# Side-chain swaps in a minibinder against a Deinococcus cold-shock protein

The binder covers a surface of β-strands and flanking loops on its target, a cold-shock protein from Deinococcus (possibly a single domain of it). The strands present a patch of aliphatic and aromatic side chains, bordered by glycines and charged residues. The 77-residue minibinder meets this surface mainly with two helices.

Target sequence: MTDPQRVTAHFGEDLGGASLPGSITAMEGRGGVLRVALTPPTDGPQPSTGSECELEMHDGGRFRFVVTELLPESAEYRMKLLGKG

Starting binder sequence: SPSPAEVIRQAEEVMRDIEEDLDYLAKAIEKGEDKKEVMKALEMLESMLYILSPLVDNPKIPELQRRVRRLKRRARQ

Folding the sequences together gives this model.
């Protein structure tokens, strides 16, 4: 049984194709905004505003998101839903 | 880090917003407004409900999911 809040964020070439495990910490707004805590990359750049990823949900569902805000005080990212993966 | 209770409270607010959006879209379908924009909005709400579903055990979730499916069918007509 996996934690339903657990996700994996799959980034593109700008982050070397990094896949970062994480957790959904909040759902916000009317437009599909998530706050997501991500494990920092061990090598290479960290996600920034404008980074796009596919979030893989605990059950394998994949959805495209874009990072809209860095929340450094809580080690989180605010991400806006773009659609299905 | 928000607690599970805080995540649940936020999810209930999101569900209420989704229901309001569905009410609006139902009226747009009835008026015959732009089918492409209506369908795009319905697909977004469907994705939001999918993401929300495993986080909250609430009978409102499957109810809203069924309503999205019905509205998508009507919008295609």
């Amino acid at each position: 049984m996996t934690d339903p809040q657990r996700v994996t964020a799959h980034f593109g070439e700008d982050l070397g194709g990094a896949s970062l495990p994480g957790s959904i910490t909040a759902m916000e707004g009317r437009g599909g905004v998530l706050r997501v805590a991500l494990t920092p990359p061990t090598d290479g750049p960290q996600p920034s505003t404008g980074s796009e990823c596919e979030l893989e949900m605990h059950d394998g569902g994949r959805f495209r998101f874009v990072v809209t805000e860095l929340l450094p005080e809580s080690a989180e990212y605010r991400m806006k839903l773009l659609g299905k993966g | 880090s928000p607690s599970p209770a805080e995540v649940i409270r936020q999810a209930e607010e999101v569900m209420r917003d989704i229901e309001e959006d569905l009410d609006y879209l139902a009226k747009a379908i009835e008026k015959g407004e732009d089918k492409k924009e209506v369908m795009k909005a319905l697909e977004m709400l469907e994705s939001m409900l999918y993401i929300l579903s495993p986080l909250v055990d609430n009978p409102k979730i499957p109810e809203l999911q069924r309503r999205v499916r019905r509205l998508k069918r009507r919008a295609r007509q």

All structures are modeled, and the effects on binding are computed estimates that no experiment has tested. Each candidate is made from, and compared with, the parent sequence, meaning the best design up to that point.

## 1. S47E and L55E

With S47E and L55E, both in helix 2, predicted affinity is far lower. In the parent sequence, binder S47 rests against target F63, and binder L55 against target P4 and Q5. The candidate cannot be placed reliably on the target, so its contacts are unknown. Bringing two carboxylates near largely nonpolar surface may be costly. Neither swap is kept.

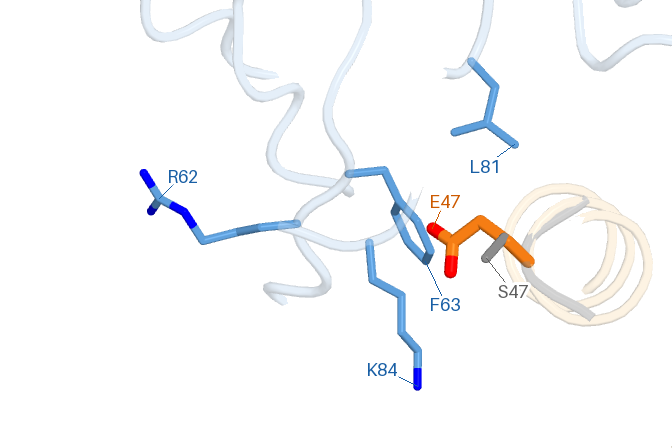
S47E, overlaid on the earlier design's pose near target R62, F63, L81 and K84, with the old side chain gray, the new one orange and target residues blue. Only one of the repeated predictions is pictured each time, with dashes for its possible hydrogen bonds; the discussion ignores those that don't recur across predictions.

## 2. S47Y and I51V

The helix 2 pair S47Y and I51V is predicted to destabilize the complex greatly. Binder I51 normally sits at the heart of the hydrophobic patch, among target M27, L34, M57, F63 and F65. Valine may underfill that site, while tyrosine adds bulk beside target F63, but the modeled arrangement is too uncertain to confirm either idea. The starting design remains the parent sequence.

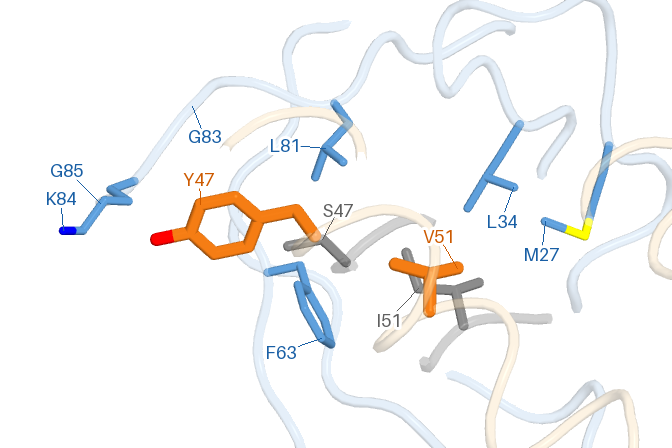
I51V and S47Y, shown with target M27, L34, F63, L81 and K84.

## 3. P2L and V14T

This candidate, carrying P2L in the N-terminal loop and V14T in helix 1, comes out behind in the prediction. Binder position 2 shifts from target T25 to A26, which binder Q10 no longer contacts. Where valine lay against target M27, threonine only grazes M27 and G29, suggesting a loss of useful nonpolar contact. Both swaps are dropped.

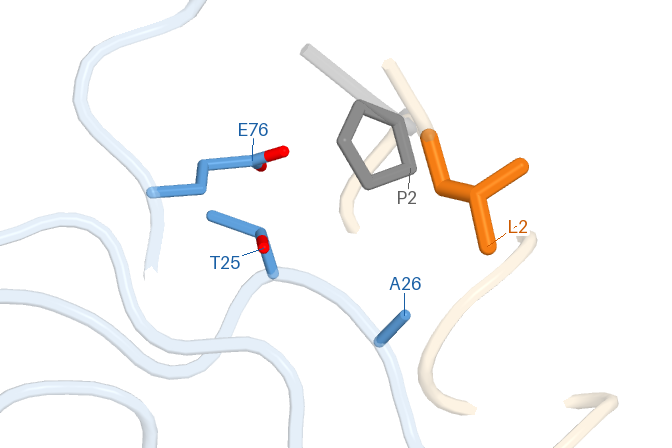
P2L beside target T25, A26 and E76.

## 4. D17F and S47D

Predicted affinity increases greatly with D17F in helix 1 and S47D in helix 2. Binder position 17 gives up a salt bridge to target R30 and instead lays an aromatic ring against target G29 and R30. Glycine leaves its backbone exposed, which can suit a flat ring, and binder E20 and D21 still pair with the arginine.

Binder D47 retains the contact with target F63 and adds a salt bridge to target K84. Elsewhere, binder S1 gains a hydrogen bond to target E76 and binder P2 meets target R35, while a few other contacts lapse. The gain cannot be divided between the swaps, and both enter the parent sequence.

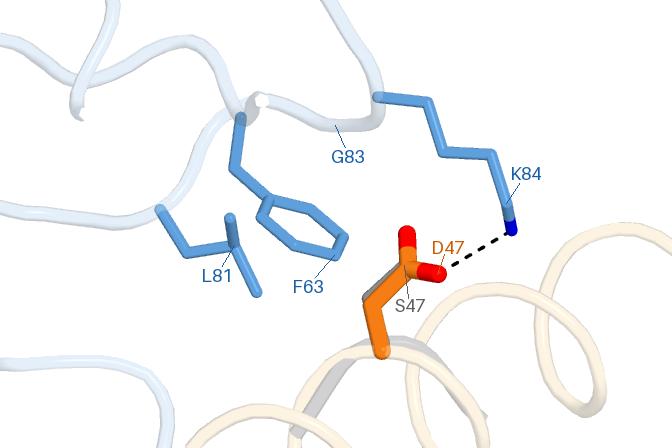
S47D with target F63, L81, G83 and K84.

## 5. E43W and D47L

Combining E43W and D47L in helix 2 leaves predicted affinity much lower. Leucine lies against target F63, G83 and K84 but cannot form the aspartate's salt bridge. Tryptophan merely brushes target G83 and K84, little more than the glutamate did. The added hydrophobic bulk apparently fails to repay the lost charge pairing, and the parent sequence stands.

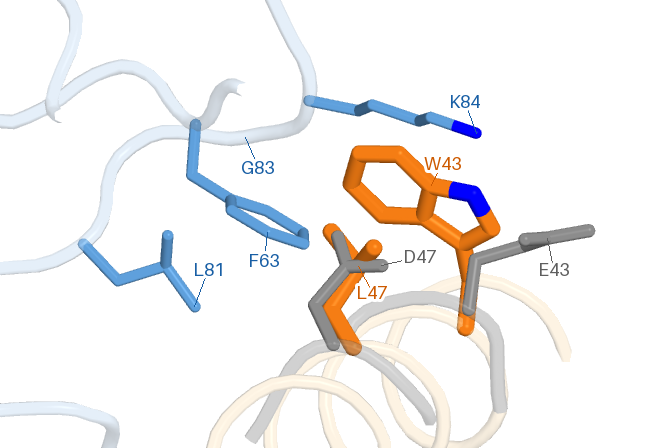
D47L and E43W near target F63, L81, G83 and K84.

## 6. F17D and L55H

The reversion F17D in helix 1, together with L55H in helix 2, comes out far behind in the prediction. Binder D17 regains its salt bridge to target R30 but loses the ring's contact with G29. Histidine trades leucine's contact with target I24 for P4 and M27, including a hydrogen bond to the P4 backbone, while binder I51 loses target M27. The new polar bonds seem not to offset the lost packing. Neither swap is retained.

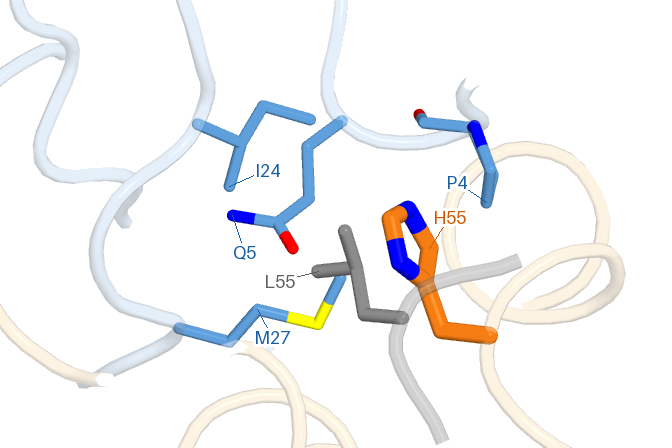
L55H among target P4, Q5, I24 and M27.

## 7. M48Q

On its own, M48Q in helix 2 is predicted to stabilize the complex. Methionine contacts only target G31, whereas glutamine lies along both G31 and G32. Binder V14 moves from target G31 to G29, and binder M44 picks up target L82. An amide may suit the exposed backbone of this glycine-rich loop, although no hydrogen bond from it is seen. M48Q is carried forward.

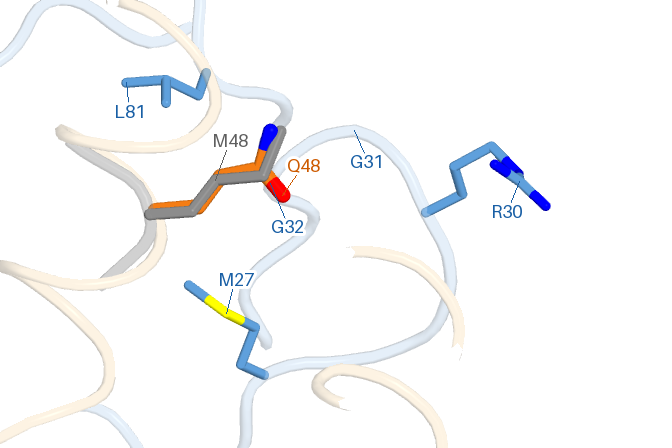
M48Q with target M27, R30, G31, G32 and L81.

## 8. Q48M and L55S

Predicted affinity decreases sharply when helix 2 receives Q48M and L55S. Methionine again misses target G32, undoing the previous gain. Serine forms a hydrogen bond to target Q5 but gives up leucine's packing against Q5 and I24. Since the loss is larger than the gain from M48Q, the small polar residue at binder position 55 probably contributes. The parent sequence is unchanged.

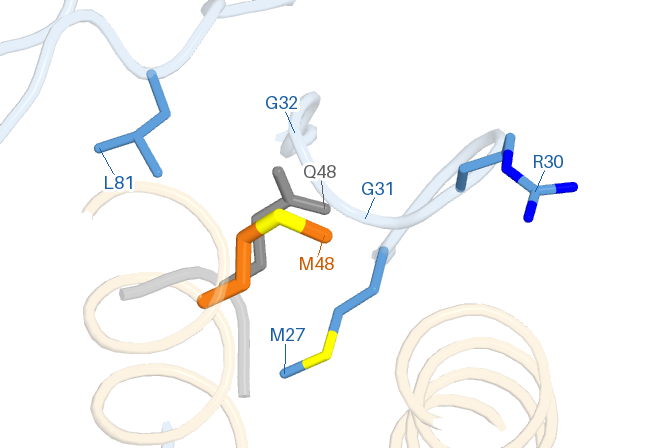
Q48M with target M27, R30, G31, G32 and L81.

## 9. F17Q

The single helix 1 swap F17Q is predicted to destabilize the complex strongly. Glutamine still reaches target R30 but not G29, and nearby binder V14 loses target E28 and G29. This comparison isolates the phenylalanine and suggests that its ring helps seat helix 1 against the target loop. Binder F17 stays.

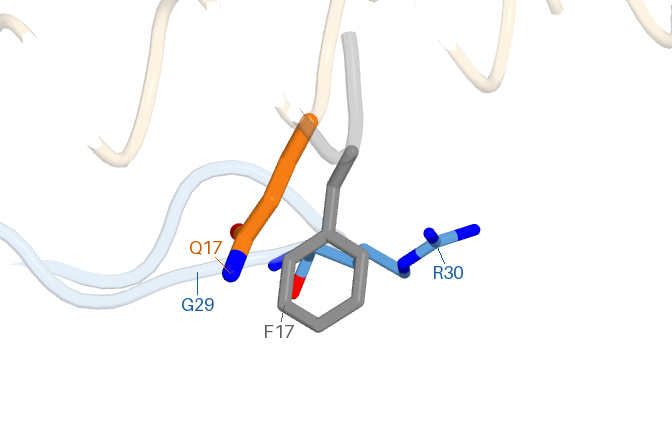
F17Q beside target G29 and R30.

## 10. D47H

For D47H in helix 2, predicted affinity is lower. Histidine contacts target F63, G83 and K84, but the salt bridge to K84 is gone. Negative charge at this position therefore appears more useful than the extra contact of a larger side chain, and the aspartate is kept.

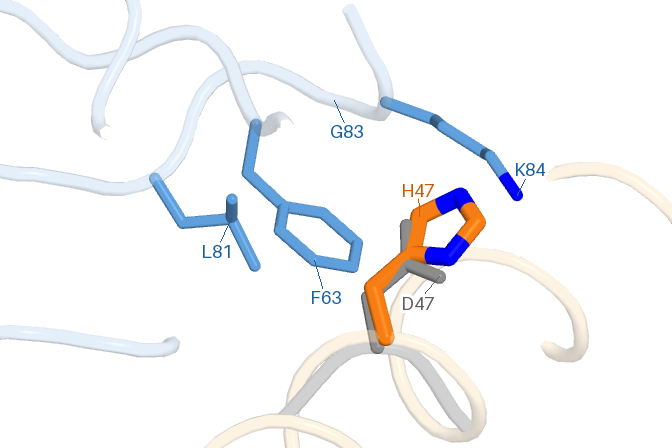
D47H with target F63, L81, G83 and K84.

## 11. Q48E and Y50K

Together, Q48E and Y50K in helix 2 come out behind in the prediction. Glutamate covers target G31 and G32 as glutamine did, but brings a charge with no salt-bridge partner. Lysine stays against target F63 yet loses tyrosine's hydrogen bond to target D59, and forms no salt bridge in its place. Either change could account for the decline, and neither is adopted.

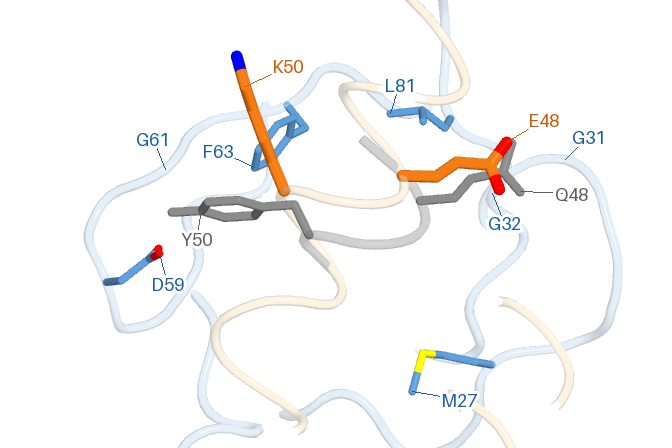
Q48E and Y50K with target G31, G32, D59, G61 and F63.

## 12. D21R

Reversing a helix 1 charge with D21R decreases predicted affinity. The aspartate pairs with target R30, whereas the arginine finds no lasting partner, and neighboring binder E20 loses its own bridge to R30 as well. The target arginine seems to favor an acidic patch on this helix. The parent sequence keeps D21.

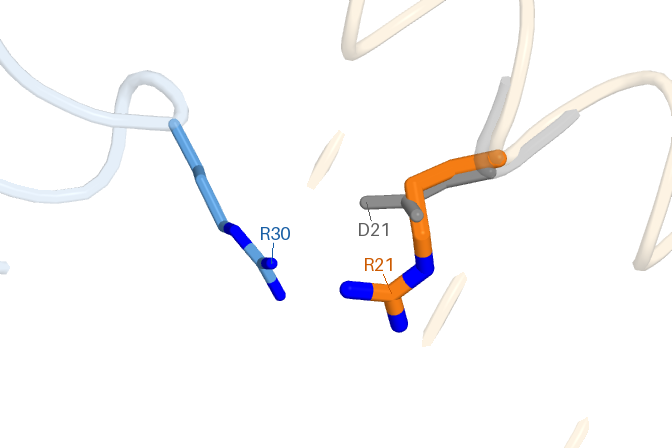
D21R and target R30.

## 13. E46D

Predicted affinity is essentially unchanged by E46D in helix 2. The glutamate only skims target K84, and the shorter aspartate makes no persistent contact. A peripheral position plausibly tolerates a swap that preserves charge. The parent sequence stays as it is.

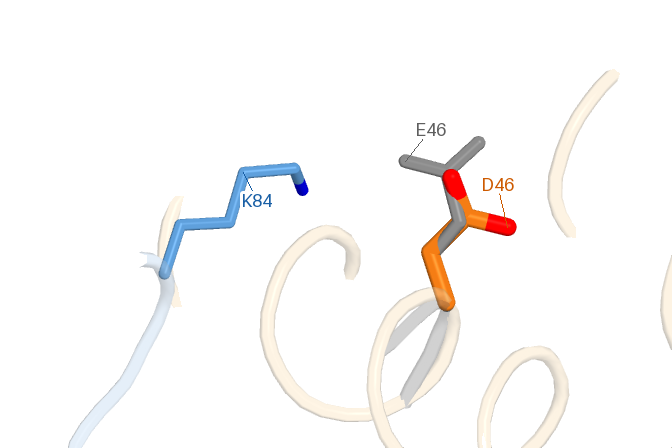
E46D and target K84.

## 14. P2I and E43N

With P2I in the N-terminal loop and E43N in helix 2, the candidate falls far behind in the prediction. Binder position 2 contacts target T25 instead of R35, and position 43 loses its marginal contact with target K84. Binder D47 also exchanges its salt bridge to K84 for a backbone hydrogen bond, while binder V14 loses target E28 and G29. These indirect changes may explain more than the modest local ones. Both swaps are discarded.

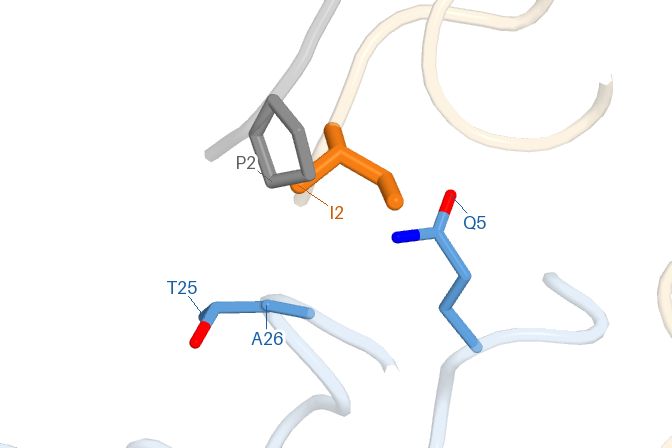
P2I near target Q5, T25 and A26, with the old binder overlaid on the new pose.

## 15. Q10E and D47E

Introducing Q10E in helix 1 and D47E in helix 2 lowers predicted affinity. Binder position 10, previously at the fringe of the interface, gains a salt bridge to target R35 but also approaches the like charge of target E28. Binder E47 bonds to the backbone of target K84 instead of pairing with its charge, so side-chain length may matter here. The two effects cannot be separated, and neither swap is kept.

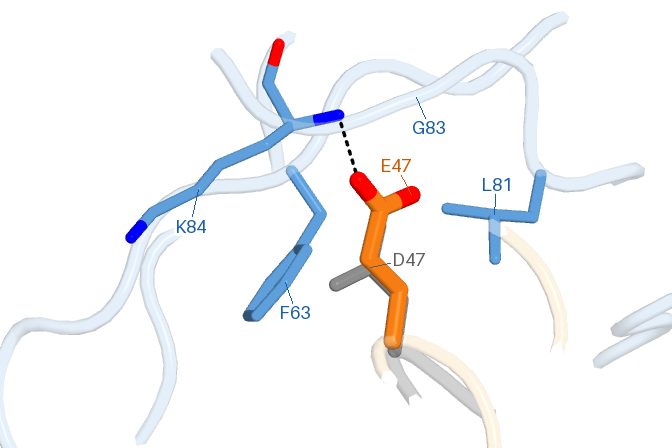
D47E with target F63, L81, G83 and K84.

## 16. P54F

Predicted affinity is higher with P54F in helix 2. Proline contacts only target H58, while phenylalanine spans target P4, M57 and H58. Adjacent binder L55 also gains target A26 and M27. The larger side chain probably extends the hydrophobic interface, and P54F joins the parent sequence.

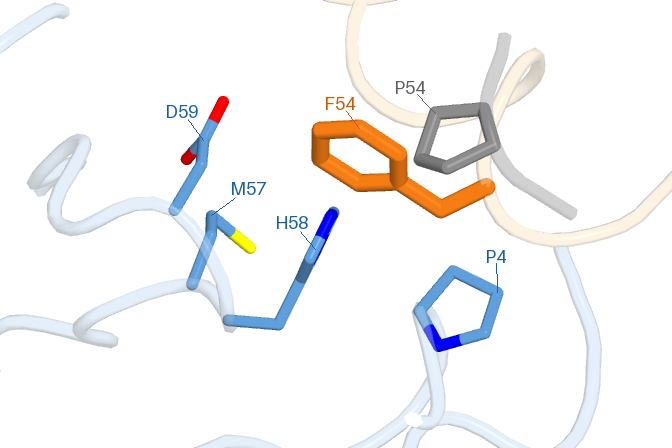
P54F among target P4, M57, H58 and D59.

## 17. Q10H and F54M

The candidate with Q10H in helix 1 and F54M in helix 2 comes out about level in the prediction. Histidine settles against target E28, which glutamine hardly reached. Methionine keeps target P4 and H58 but loses M57. Both swaps may be neutral, or their effects may cancel. The parent sequence is retained.

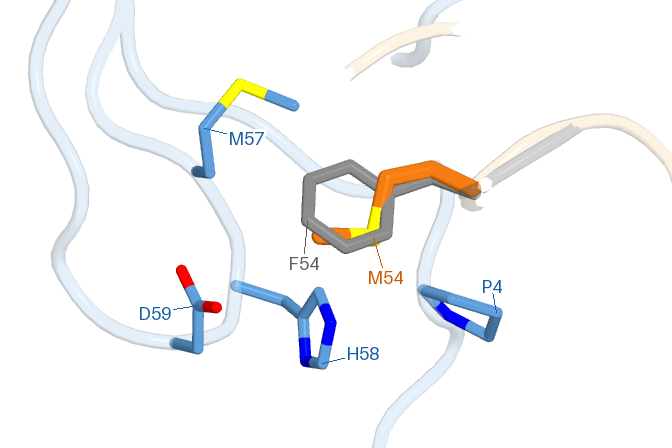
F54M among target P4, M57, H58 and D59.

## What the predictions favor

The best design is candidate 16, which carries D17F, S47D, M48Q and P54F and has far higher predicted affinity than the starting design. Its interface is modeled with confidence.

Final binder sequence: SPSPAEVIRQAEEVMRFIEEDLDYLAKAIEKGEDKKEVMKALEMLEDQLYILSFLVDNPKIPELQRRVRRLKRRARQ

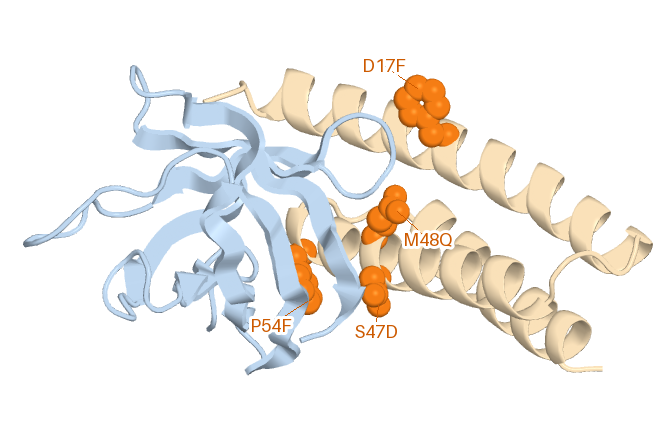
The whole final complex, with the target pale blue, the binder pale orange and side chains that differ from the start as orange spheres.

The predictions favor a nonpolar center, with binder I51 in the patch formed by target M27, L34, M57, F63 and F65, supported by binder V14, L52 and L55. A large hydrophobic residue at binder position 54 extends this surface toward target P4 and H58. Along the target's glycine-rich loop, the preferred binder residues are an aromatic at 17 and a neutral amide at 48.

At the rim, the models favor specific polar partners: binder E20 and D21 for target R30, a short acidic side chain at binder position 47 for target K84, and binder Y50 for target D59. They argue against removing the ring at binder position 17, placing a positive charge at 21 or giving up the salt bridge at 47. Smaller or more polar residues at 14, 51 and 55, and replacements for binder P2, also look unfavorable, although that evidence comes only from paired swaps.